The starting design is a nanobody, a single small antibody domain, placed against a CobW C-terminal domain-containing protein from Bacillales. Nobody has measured binding here: structures and effects alike are what a structure prediction model computes. Residues are numbered straight along each chain.

Target sequence: MSHTHLFDFEKASQSAGWIKELNEEHTPETEQYGIASFVYRRKRPFHPERLMNWLENWPVEVVRAKGFVWLAPWNDWGILLSQAGTSISIQAAGRWMASYPEEDIQQLLQEEETWGEKWDDTYGDRLTELVLIGIDMNADDIERSLDECLLTDEEMKEDWTRFPNPFPSLLPSS

Starting nanobody: DVQLQASGGGSVQAGGSLRLSCVASQNLSRFRAIGWYRQVPGSQRERVALILGDLEIYAGSVEGRFTISRDNAKNSIYLQMNNLKPEDSAVYYCRARSFRDYWGQGTQVTVSS

Co-folded model of the target and the binder:
Amino acid sequence: MSHTHLFDFEKASQSAGWIKELNEEHTPETEQYGIASFVYRRKRPFHPERLMNWLENWPVEVVRAKGFVWLAPWNDWGILLSQAGTSISIQAAGRWMASYPEEDIQQLLQEEETWGEKWDDTYGDRLTELVLIGIDMNADDIERSLDECLLTDEEMKEDWTRFPNPFPSLLPSS
Amino acid sequence: DVQLQASGGGSVQAGGSLRLSCVASQNLSRFRAIGWYRQVPGSQRERVALILGDLEIYAGSVEGRFTISRDNAKNSIYLQMNNLKPEDSAVYYCRARSFRDYWGQGTQVTVSS
Repeated sequence: MSHTHLFDFEKASQSAGWIKELNEEHTPETEQYGIASFVYRRKRPFHPERLMNWLENWPVEVVRAKGFVWLAPWNDWGILLSQAGTSISIQAAGRWMASYPEEDIQQLLQEEETWGEKWDDTYGDRLTELVLIGIDMNADDIERSLDECLLTDEEMKEDWTRFPNPFPSLLPSS
Repeated sequence: DVQLQASGGGSVQAGGSLRLSCVASQNLSRFRAIGWYRQVPGSQRERVALILGDLEIYAGSVEGRFTISRDNAKNSIYLQMNNLKPEDSAVYYCRARSFRDYWGQGTQVTVSS
């Protein structure tokens, strides 16, 4: 395992902590003023073209969002998505632990009980988890529109690197 | 209310160049996404080039030939189109999106072989 993979693990661990903090920001006061939040969580990757279409047509009622997405062409990487106002940032933030050699995964699971609680038998730590904050938003409609971006069962069986992919490389240049 | 005025279309021989311009009535920094789309009659509009945050996104068919840019001082969005091909012939629309979606009126590009 190269030194770059070790550093990627640390980046993924640091990034996961802020998702937990963002999830805790929801309060009854914000709901009183028509401001609401919800967490979109799915254990299925996004199709790159459909996610790009969603991003370019971002729902106007969503005023802030932050989290990690599982994006099919970058199956080894957690992609950090951050939106506030007119600012949107999309970049790889670290490797999923599930992308490492099996022996490293087993060592982590033995050393970190919290990972064992979160670990999916099939997908490991791969997931999409986005916290969305909006004004007068309909969470069901937004979830439905995001679900339409997920790979179908048939697409899950295809070669994900062959999907039409409008994203430039999201990986660190160095 | 935001208005977008597109210009710069015209007829050109294959291999030629055109520069499309789109002037917004408001500062471009207000928009989450700024882009160029094109449409051939009977087809849906397709994304040609998009600035989304710090990303520039191009359709595969135009990558390396087209360049999107903007000039915030002039509230203008540009599409530099080089090495044009007949299949690039279309009506080109600029788009700006914030809490609302705004489209320019379109400008025709015709590339003859």

How does it sit? The nanobody's three loops (CDR1, CDR2 and CDR3) and part of its framework cover one face of the target. In the middle of CDR2, the binder's L52 and L55 lie against a greasy surface made by the target's L55, I88, I90, P168 and L170, while I57 reaches the target's M52 and P166. On the other side the character changes. The binder's R47 and R95 form salt bridges with acidic residues of the target, R47 with E49 and E56, R95 with E56. R32 and R97 hydrogen-bond to the target's backbone, and F99 rests on V60. So one side is oily and the other charged. Which parts tolerate change?

## Variant 1: D54->N

Problem: D54 sits in CDR2 between two interface leucines. What happens if its negative charge goes but its size stays, as in D54->N?

Solution: The variant ranks better and becomes the parent sequence. D54 only grazes the target's I88 and S89, whereas the side chain of N54 hydrogen-bonds to the backbone of I90. The neutral amide probably suits this edge better than a charged acid. Nearby, the binder's L55 gains F167 while L52 loses I88.

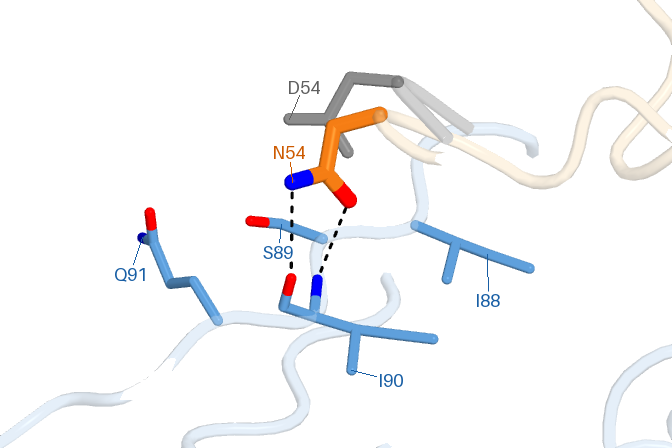
D54->N beside the target's I88, S89, I90 and Q91, with the old side chain gray, the new one orange and the target blue. In every panel, a dashed line is a polar contact in that particular model; the description keeps to bonds found in a majority of the models.

## Variant 2: R32->T/L52->Y

Problem: Now CDR1 and CDR2 change together. Can a short threonine replace a long arginine at 32 while a larger, aromatic tyrosine takes over at 52?

Solution: Predicted affinity decreases, and the parent sequence stands. Y52 actually touches more of the target, adding M52, I88, I90 and a hydrogen bond to the backbone of L55. T32, however, gives up W58, T86 and the backbone of V62 and G85, keeping only a contact with I88. Threonine is probably too short to replace what arginine covered, though the pair was tested only together.

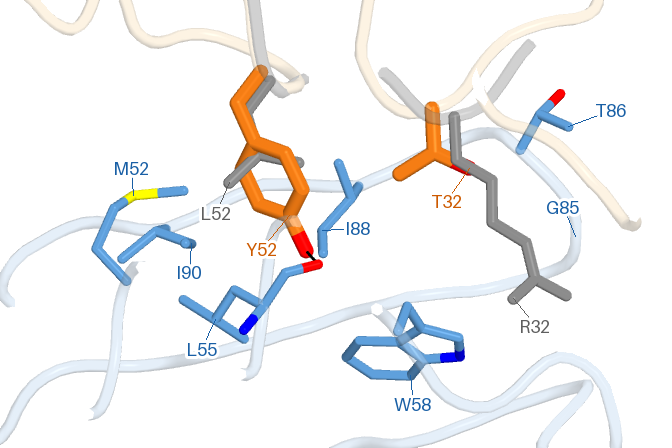
R32->T/L52->Y near the target's M52, L55, W58, G85, T86, I88 and I90.

## Variant 3: R30->K/R97->E

Problem: R30->K keeps a positive charge in CDR1; R97->E reverses one in CDR3. Does the interface care about the sign?

Solution: The variant ranks worse and is set aside. K30 grazes T86 just as R30 did. At 97 the loss is visible: the arginine packed on N57 and hydrogen-bonded to the backbone of N57 and W58, while E97 holds no steady contact. With the target's acidic E49 and E56 in this region, a negative charge is plausibly unwelcome.

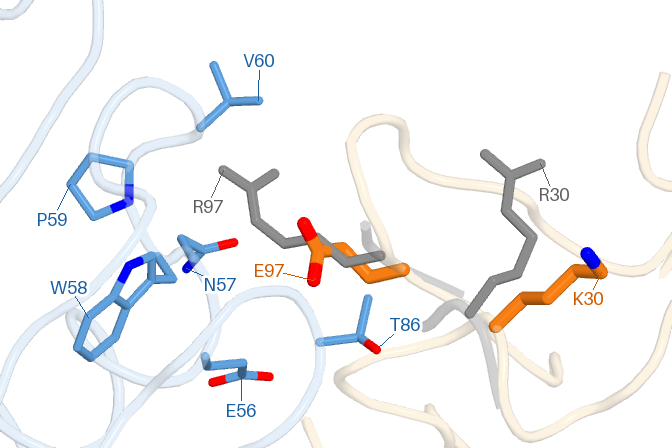
R30->K/R97->E around the target's E56, N57, W58, P59, V60 and T86.

## Variant 4: L55->F

Problem: L55 lies at the heart of CDR2's greasy contact. If oily is good, is L55->F, larger and aromatic, better still?

Solution: No, the modelled interface deteriorates badly, so leucine stays in the parent sequence. F55 still packs on the target's I90, P168 and L170 but loses F167, and the neighbouring N54 loses its hydrogen bond to the backbone of I90. The bulkier ring may simply crowd this patch.

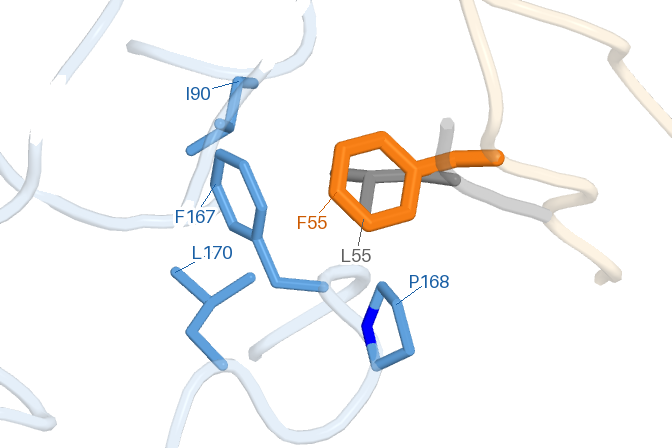
L55->F against the target's I90, F167, P168 and L170.

## Variant 5: R32->M/R97->F

Problem: Two arginines, one in CDR1 and one in CDR3, become uncharged and oily: R32->M and R97->F. Both had hydrogen bonds to lose. Is that a fair trade?

Solution: Predicted affinity increases, and this pair joins the parent sequence. M32 gives up the backbone of V62 and G85 but keeps W58 and T86 and adds Q83. F97 drops its backbone hydrogen bonds yet packs on N57 and W58. Elsewhere, the binder's L52 regains I88, N54 packs on S89, and R95 adds a hydrogen bond to the backbone of the target's E56. Greasy packing may repay the lost polar contacts, but the two replacements cannot be credited separately.

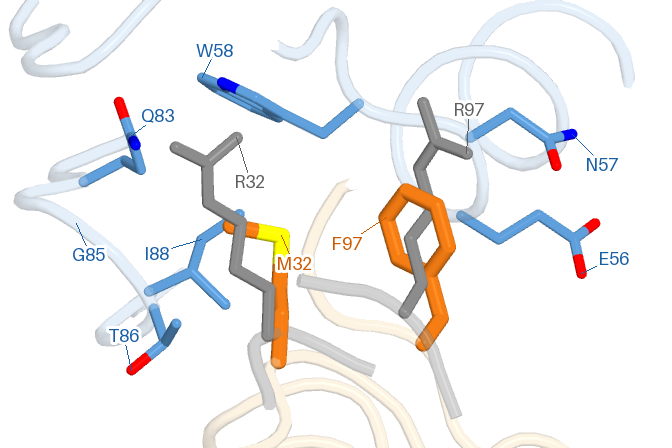
R32->M/R97->F near the target's E56, N57, W58, Q83, G85, T86 and I88.

## Variant 6: L55->R/F99->L

Problem: What if CDR2's central leucine becomes charged, L55->R, while CDR3 trades an aromatic ring for a smaller side chain, F99->L?

Solution: This ranks far worse, and the parent sequence is kept. L55 had packed on I90, F167, P168 and L170, and F99 on V60 and G85. The model no longer places the binder reliably, so the new contacts cannot be read. A charge set among such oily neighbours is a likely burden, though the share of F99->L remains unknown.

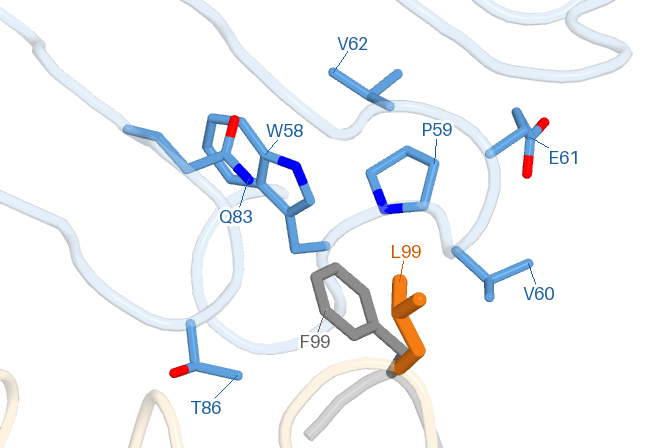
F99->L, laid onto the parent's pose, near the target's W58, P59, V60, E61, V62, Q83 and T86.

## Variant 7: E56->I

Problem: The binder has its own E56, in CDR2 next to L55. Does E56->I, an exchange of charge for grease, matter?

Solution: The variant ranks level with the parent sequence, which is left unchanged. Both the old glutamate and the new isoleucine only brush the target's P168. With so little contact either way, the side chain probably has little say here.

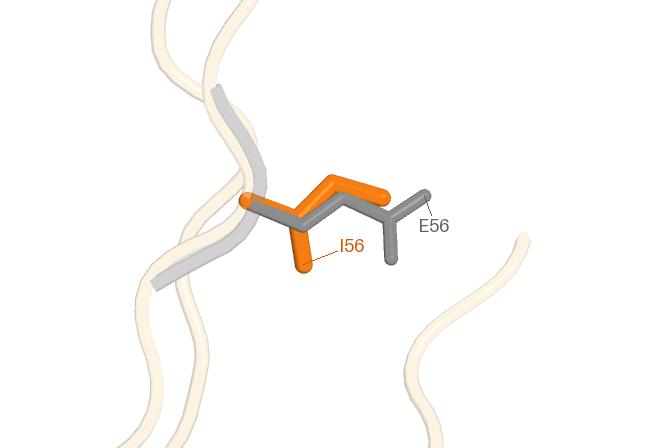
E56->I on the binder, with no target residue close enough to be drawn.

## Variant 8: L52->P

Problem: L52 is the other leucine of the CDR2 contact. Can proline, also nonpolar but more compact, stand in through L52->P?

Solution: Predicted affinity falls sharply, and L52 remains. In the parent sequence it packs on the target's L55 and I88; with proline, the predicted placement is too uncertain to interpret. Being nonpolar is evidently not enough, and the smaller side chain probably fills the space less well.

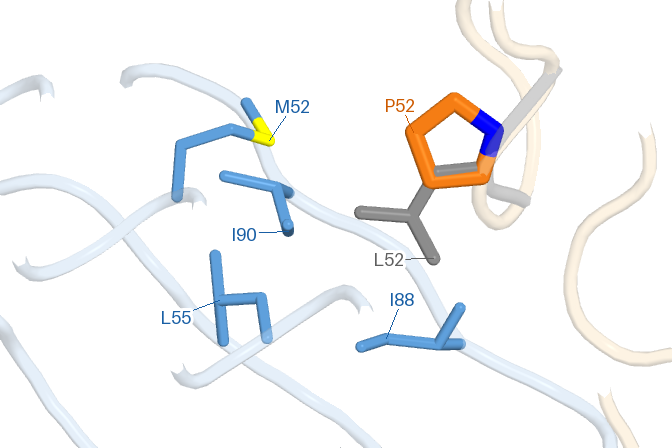
L52->P, laid onto the parent's pose, by the target's M52, L55, I88 and I90.

## Variant 9: R30->S/A33->L

Problem: Two CDR1 positions change at once. R30->S removes a long charged side chain, and A33->L enlarges a small one. What does the loop gain or lose?

Solution: The modelled interface improves, and both replacements are carried forward. S30 grazes T86 much as R30 did. A33 had no steady contact, but L33 packs on the target's E56, presumably because it is larger. Around it, M32 exchanges Q83 for I88 and F97 adds V60. The binder's R95 loses its salt bridge with E56 and its bond to N57, keeping the one to the backbone of E56. The gain belongs to the pair.

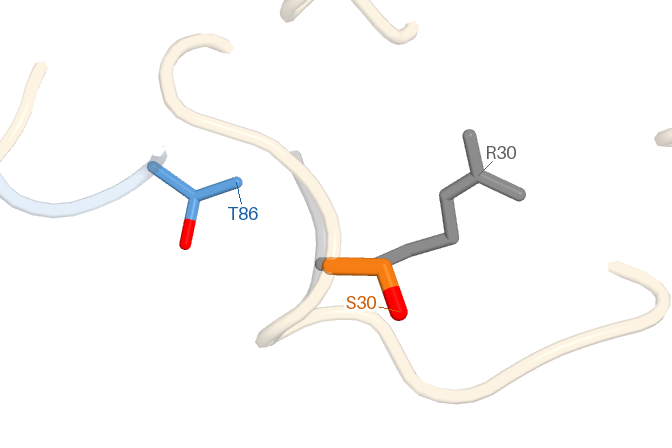
R30->S next to the target's T86.

## Variant 10: G53->I/R95->A

Problem: G53, in CDR2, has no side chain; R95, in CDR3, has a long one. What if the first grows and the second shrinks, as G53->I/R95->A?

Solution: The variant ranks far worse, leaving the parent sequence in place. G53 lies lightly by I88, and R95 hydrogen-bonds to the backbone of the target's E56. Alanine cannot make that side-chain bond, and isoleucine adds bulk in a tight spot; either could hurt. No trustworthy placement emerges to tell them apart.

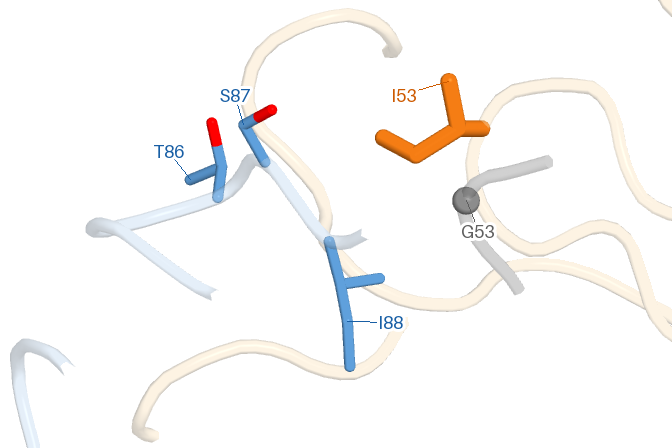
G53->I, laid onto the parent's pose, beside the target's T86, S87 and I88.

## Variant 11: N54->F/L55->K

Problem: Swap the characters of two CDR2 neighbours: polar N54->F, oily L55->K. Does the order matter?

Solution: It seems to, for predicted affinity drops steeply and the pair is rejected. The binder moves to a different pose, where F54 packs on the target's F68, G78, A93, G94, R95 and W96, while K55 has no steady contact. Gone are N54's bond to the backbone of I90 and L55's oily packing. A charged lysine is a poor substitute for that packing, which may help explain the shift.

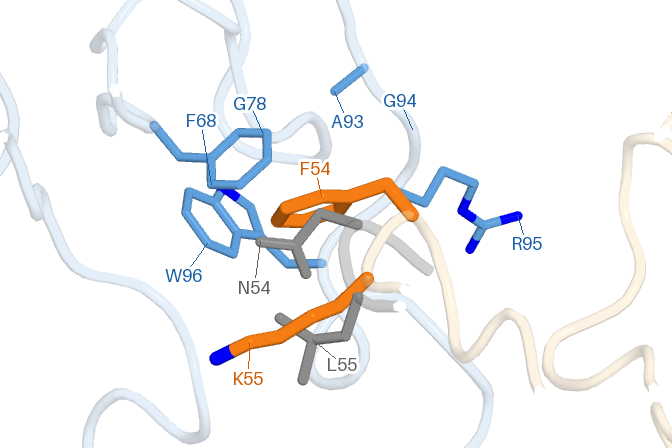
N54->F/L55->K in the new pose, with the old binder laid over it, near the target's F68, G78, A93, G94, R95 and W96.

## Variant 12: G53->P/I57->T

Problem: Both changes fall in CDR2. G53->P puts a ring where there was no side chain, and I57->T trades an oily residue for a smaller, more polar one. Will the loop still hold?

Solution: The modelled interface deteriorates severely, so neither is kept. I57 had packed on M52 and P166, and G53 sat lightly against I88. The resulting pose is too doubtful to show what replaces these contacts. Threonine would probably pack less well, but proline at 53 may be just as much to blame.

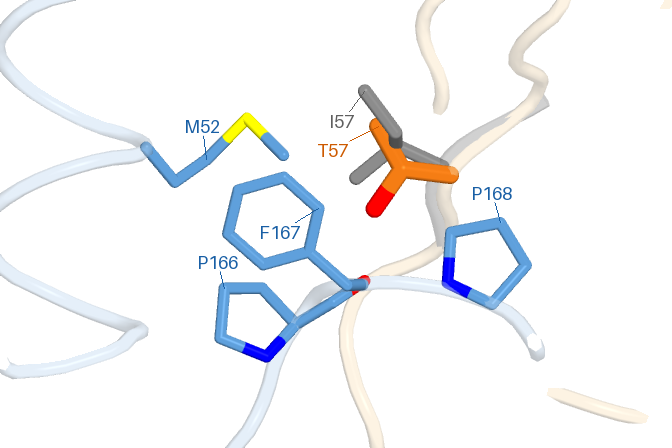
I57->T, laid onto the parent's pose, near the target's M52, P166, F167 and P168.

## Variant 13: F97->N

Problem: F97 entered CDR3 together with another change. Tested alone, how much does its aromatic ring matter? Try F97->N.

Solution: The ranking barely moves, and F97 stays in the parent sequence. Yet the ring's packing on N57, W58 and V60 disappears, and N97 makes no steady contact. The binder's Y37 gains packing on the target's E56, but whether this compensates is unclear. The contacts alone do not explain the tie.

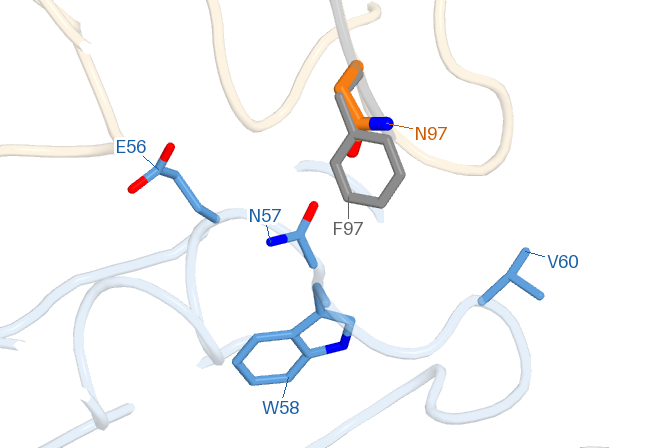
F97->N near the target's E56, N57, W58 and V60.

## Variant 14: G53->L/R95->I

Problem: Return to 53 and 95 with G53->L/R95->I. Does a different oily pair fare any better there?

Solution: It ranks far worse too, and the parent sequence holds. The light touch of G53 on I88 and R95's bond to the backbone of the target's E56 are the contacts at stake, with no dependable pose to replace them. Isoleucine, like alanine, cannot supply arginine's hydrogen bond, a likely cost, but the bulk added at 53 is again a rival explanation.

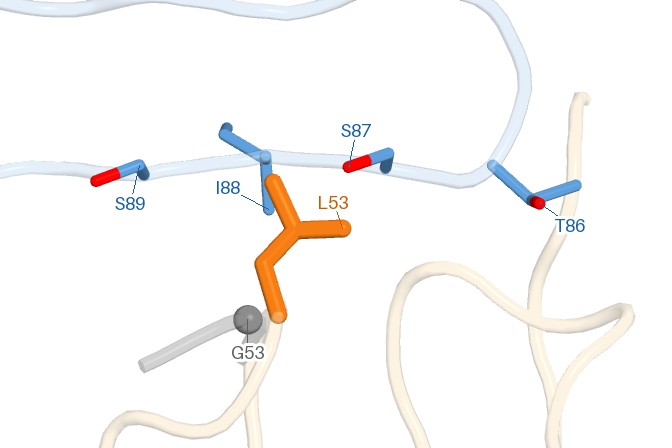
G53->L, laid onto the parent's pose, by the target's T86, S87, I88 and S89.

## Variant 15: F31->N

Problem: F31 belongs to CDR1 and is large and aromatic. Is it free to become small and polar, as in F31->N?

Solution: Predicted affinity decreases greatly, so F31 is retained. This is surprising, since F31 merely skims T86, and the variant's own placement is unreliable. The contacts do not account for so large a loss; perhaps the oily ring supports the loop rather than the target.

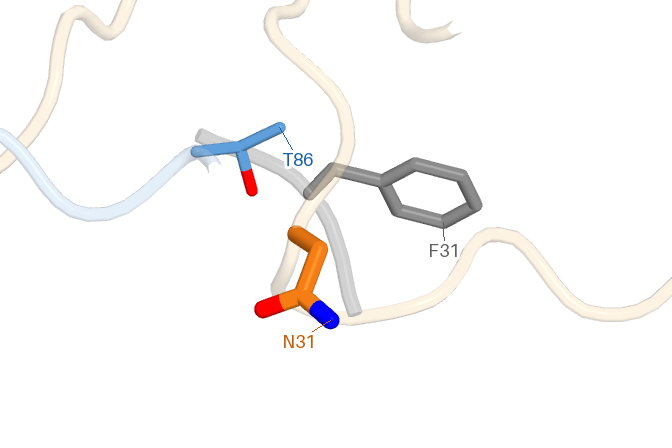
F31->N by the target's T86.

## Variant 16: M32->T/N54->I

Problem: M32->T makes CDR1 shorter and more polar, while N54->I makes CDR2 oilier. Can the two loops exchange character?

Solution: The variant ranks far worse, and the parent sequence survives intact. T32 packs on T86 and I88 and hydrogen-bonds to the backbone of T86, but loses W58. I54 has no steady contact, having lost S89 and the backbone of I90, and the binder's L55 lets go of F167. Isoleucine has no polar group to restore N54's bond, a probable part of the damage.

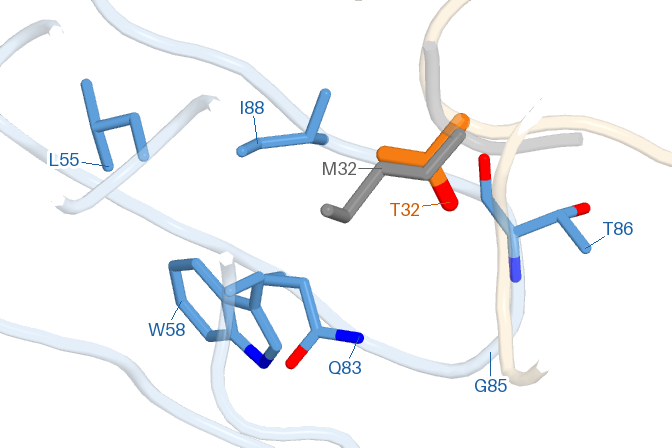
M32->T near the target's L55, W58, Q83, G85, T86 and I88.

## The final design

The overall best is the sequence from R30->S/A33->L, which also carries D54->N and R32->M/R97->F. It ranks far better than the starting design, with a confidently predicted interface.

Final nanobody: DVQLQASGGGSVQAGGSLRLSCVASQNLSSFMLIGWYRQVPGSQRERVALILGNLEIYAGSVEGRFTISRDNAKNSIYLQMNNLKPEDSAVYYCRAFSFRDYWGQGTQVTVSS

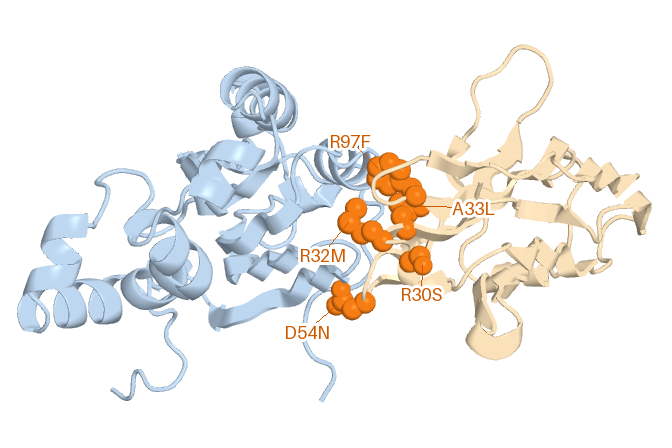
The whole complex, target pale blue and binder pale orange, with side chains that differ from the start as orange spheres.

## What this target wants

The predictions favor an oily CDR2. Keep leucine at 52 and 55, facing the target's L55, I88, I90, F167, P168 and L170: proline at 52 and phenylalanine at 55 each fail alone, and charged residues at 55 fail in company. Isoleucine at 57 looks useful against M52 and P166, though it was tested only alongside a change at 53. Between the leucines, favor asparagine at 54, whose side chain can bond to the backbone of I90. Leave glycine at 53, where every larger residue tried came with a heavy loss, always in a pair.

In CDR1, methionine at 32 and leucine at 33 appear in favored pairs, and threonine at 32 in unfavored ones. Keep F31, even though its contacts do not say why. In CDR3, R95 seems worth keeping for the backbone of the target's E56, again with doubt because 53 changed each time. Position 97 accepts phenylalanine or asparagine about equally; glutamate there is suspect. R47, never varied, answers the target's acidic E49 and E56. Above all, avoid placing charge in the oily patch or bulk where the loop is tight.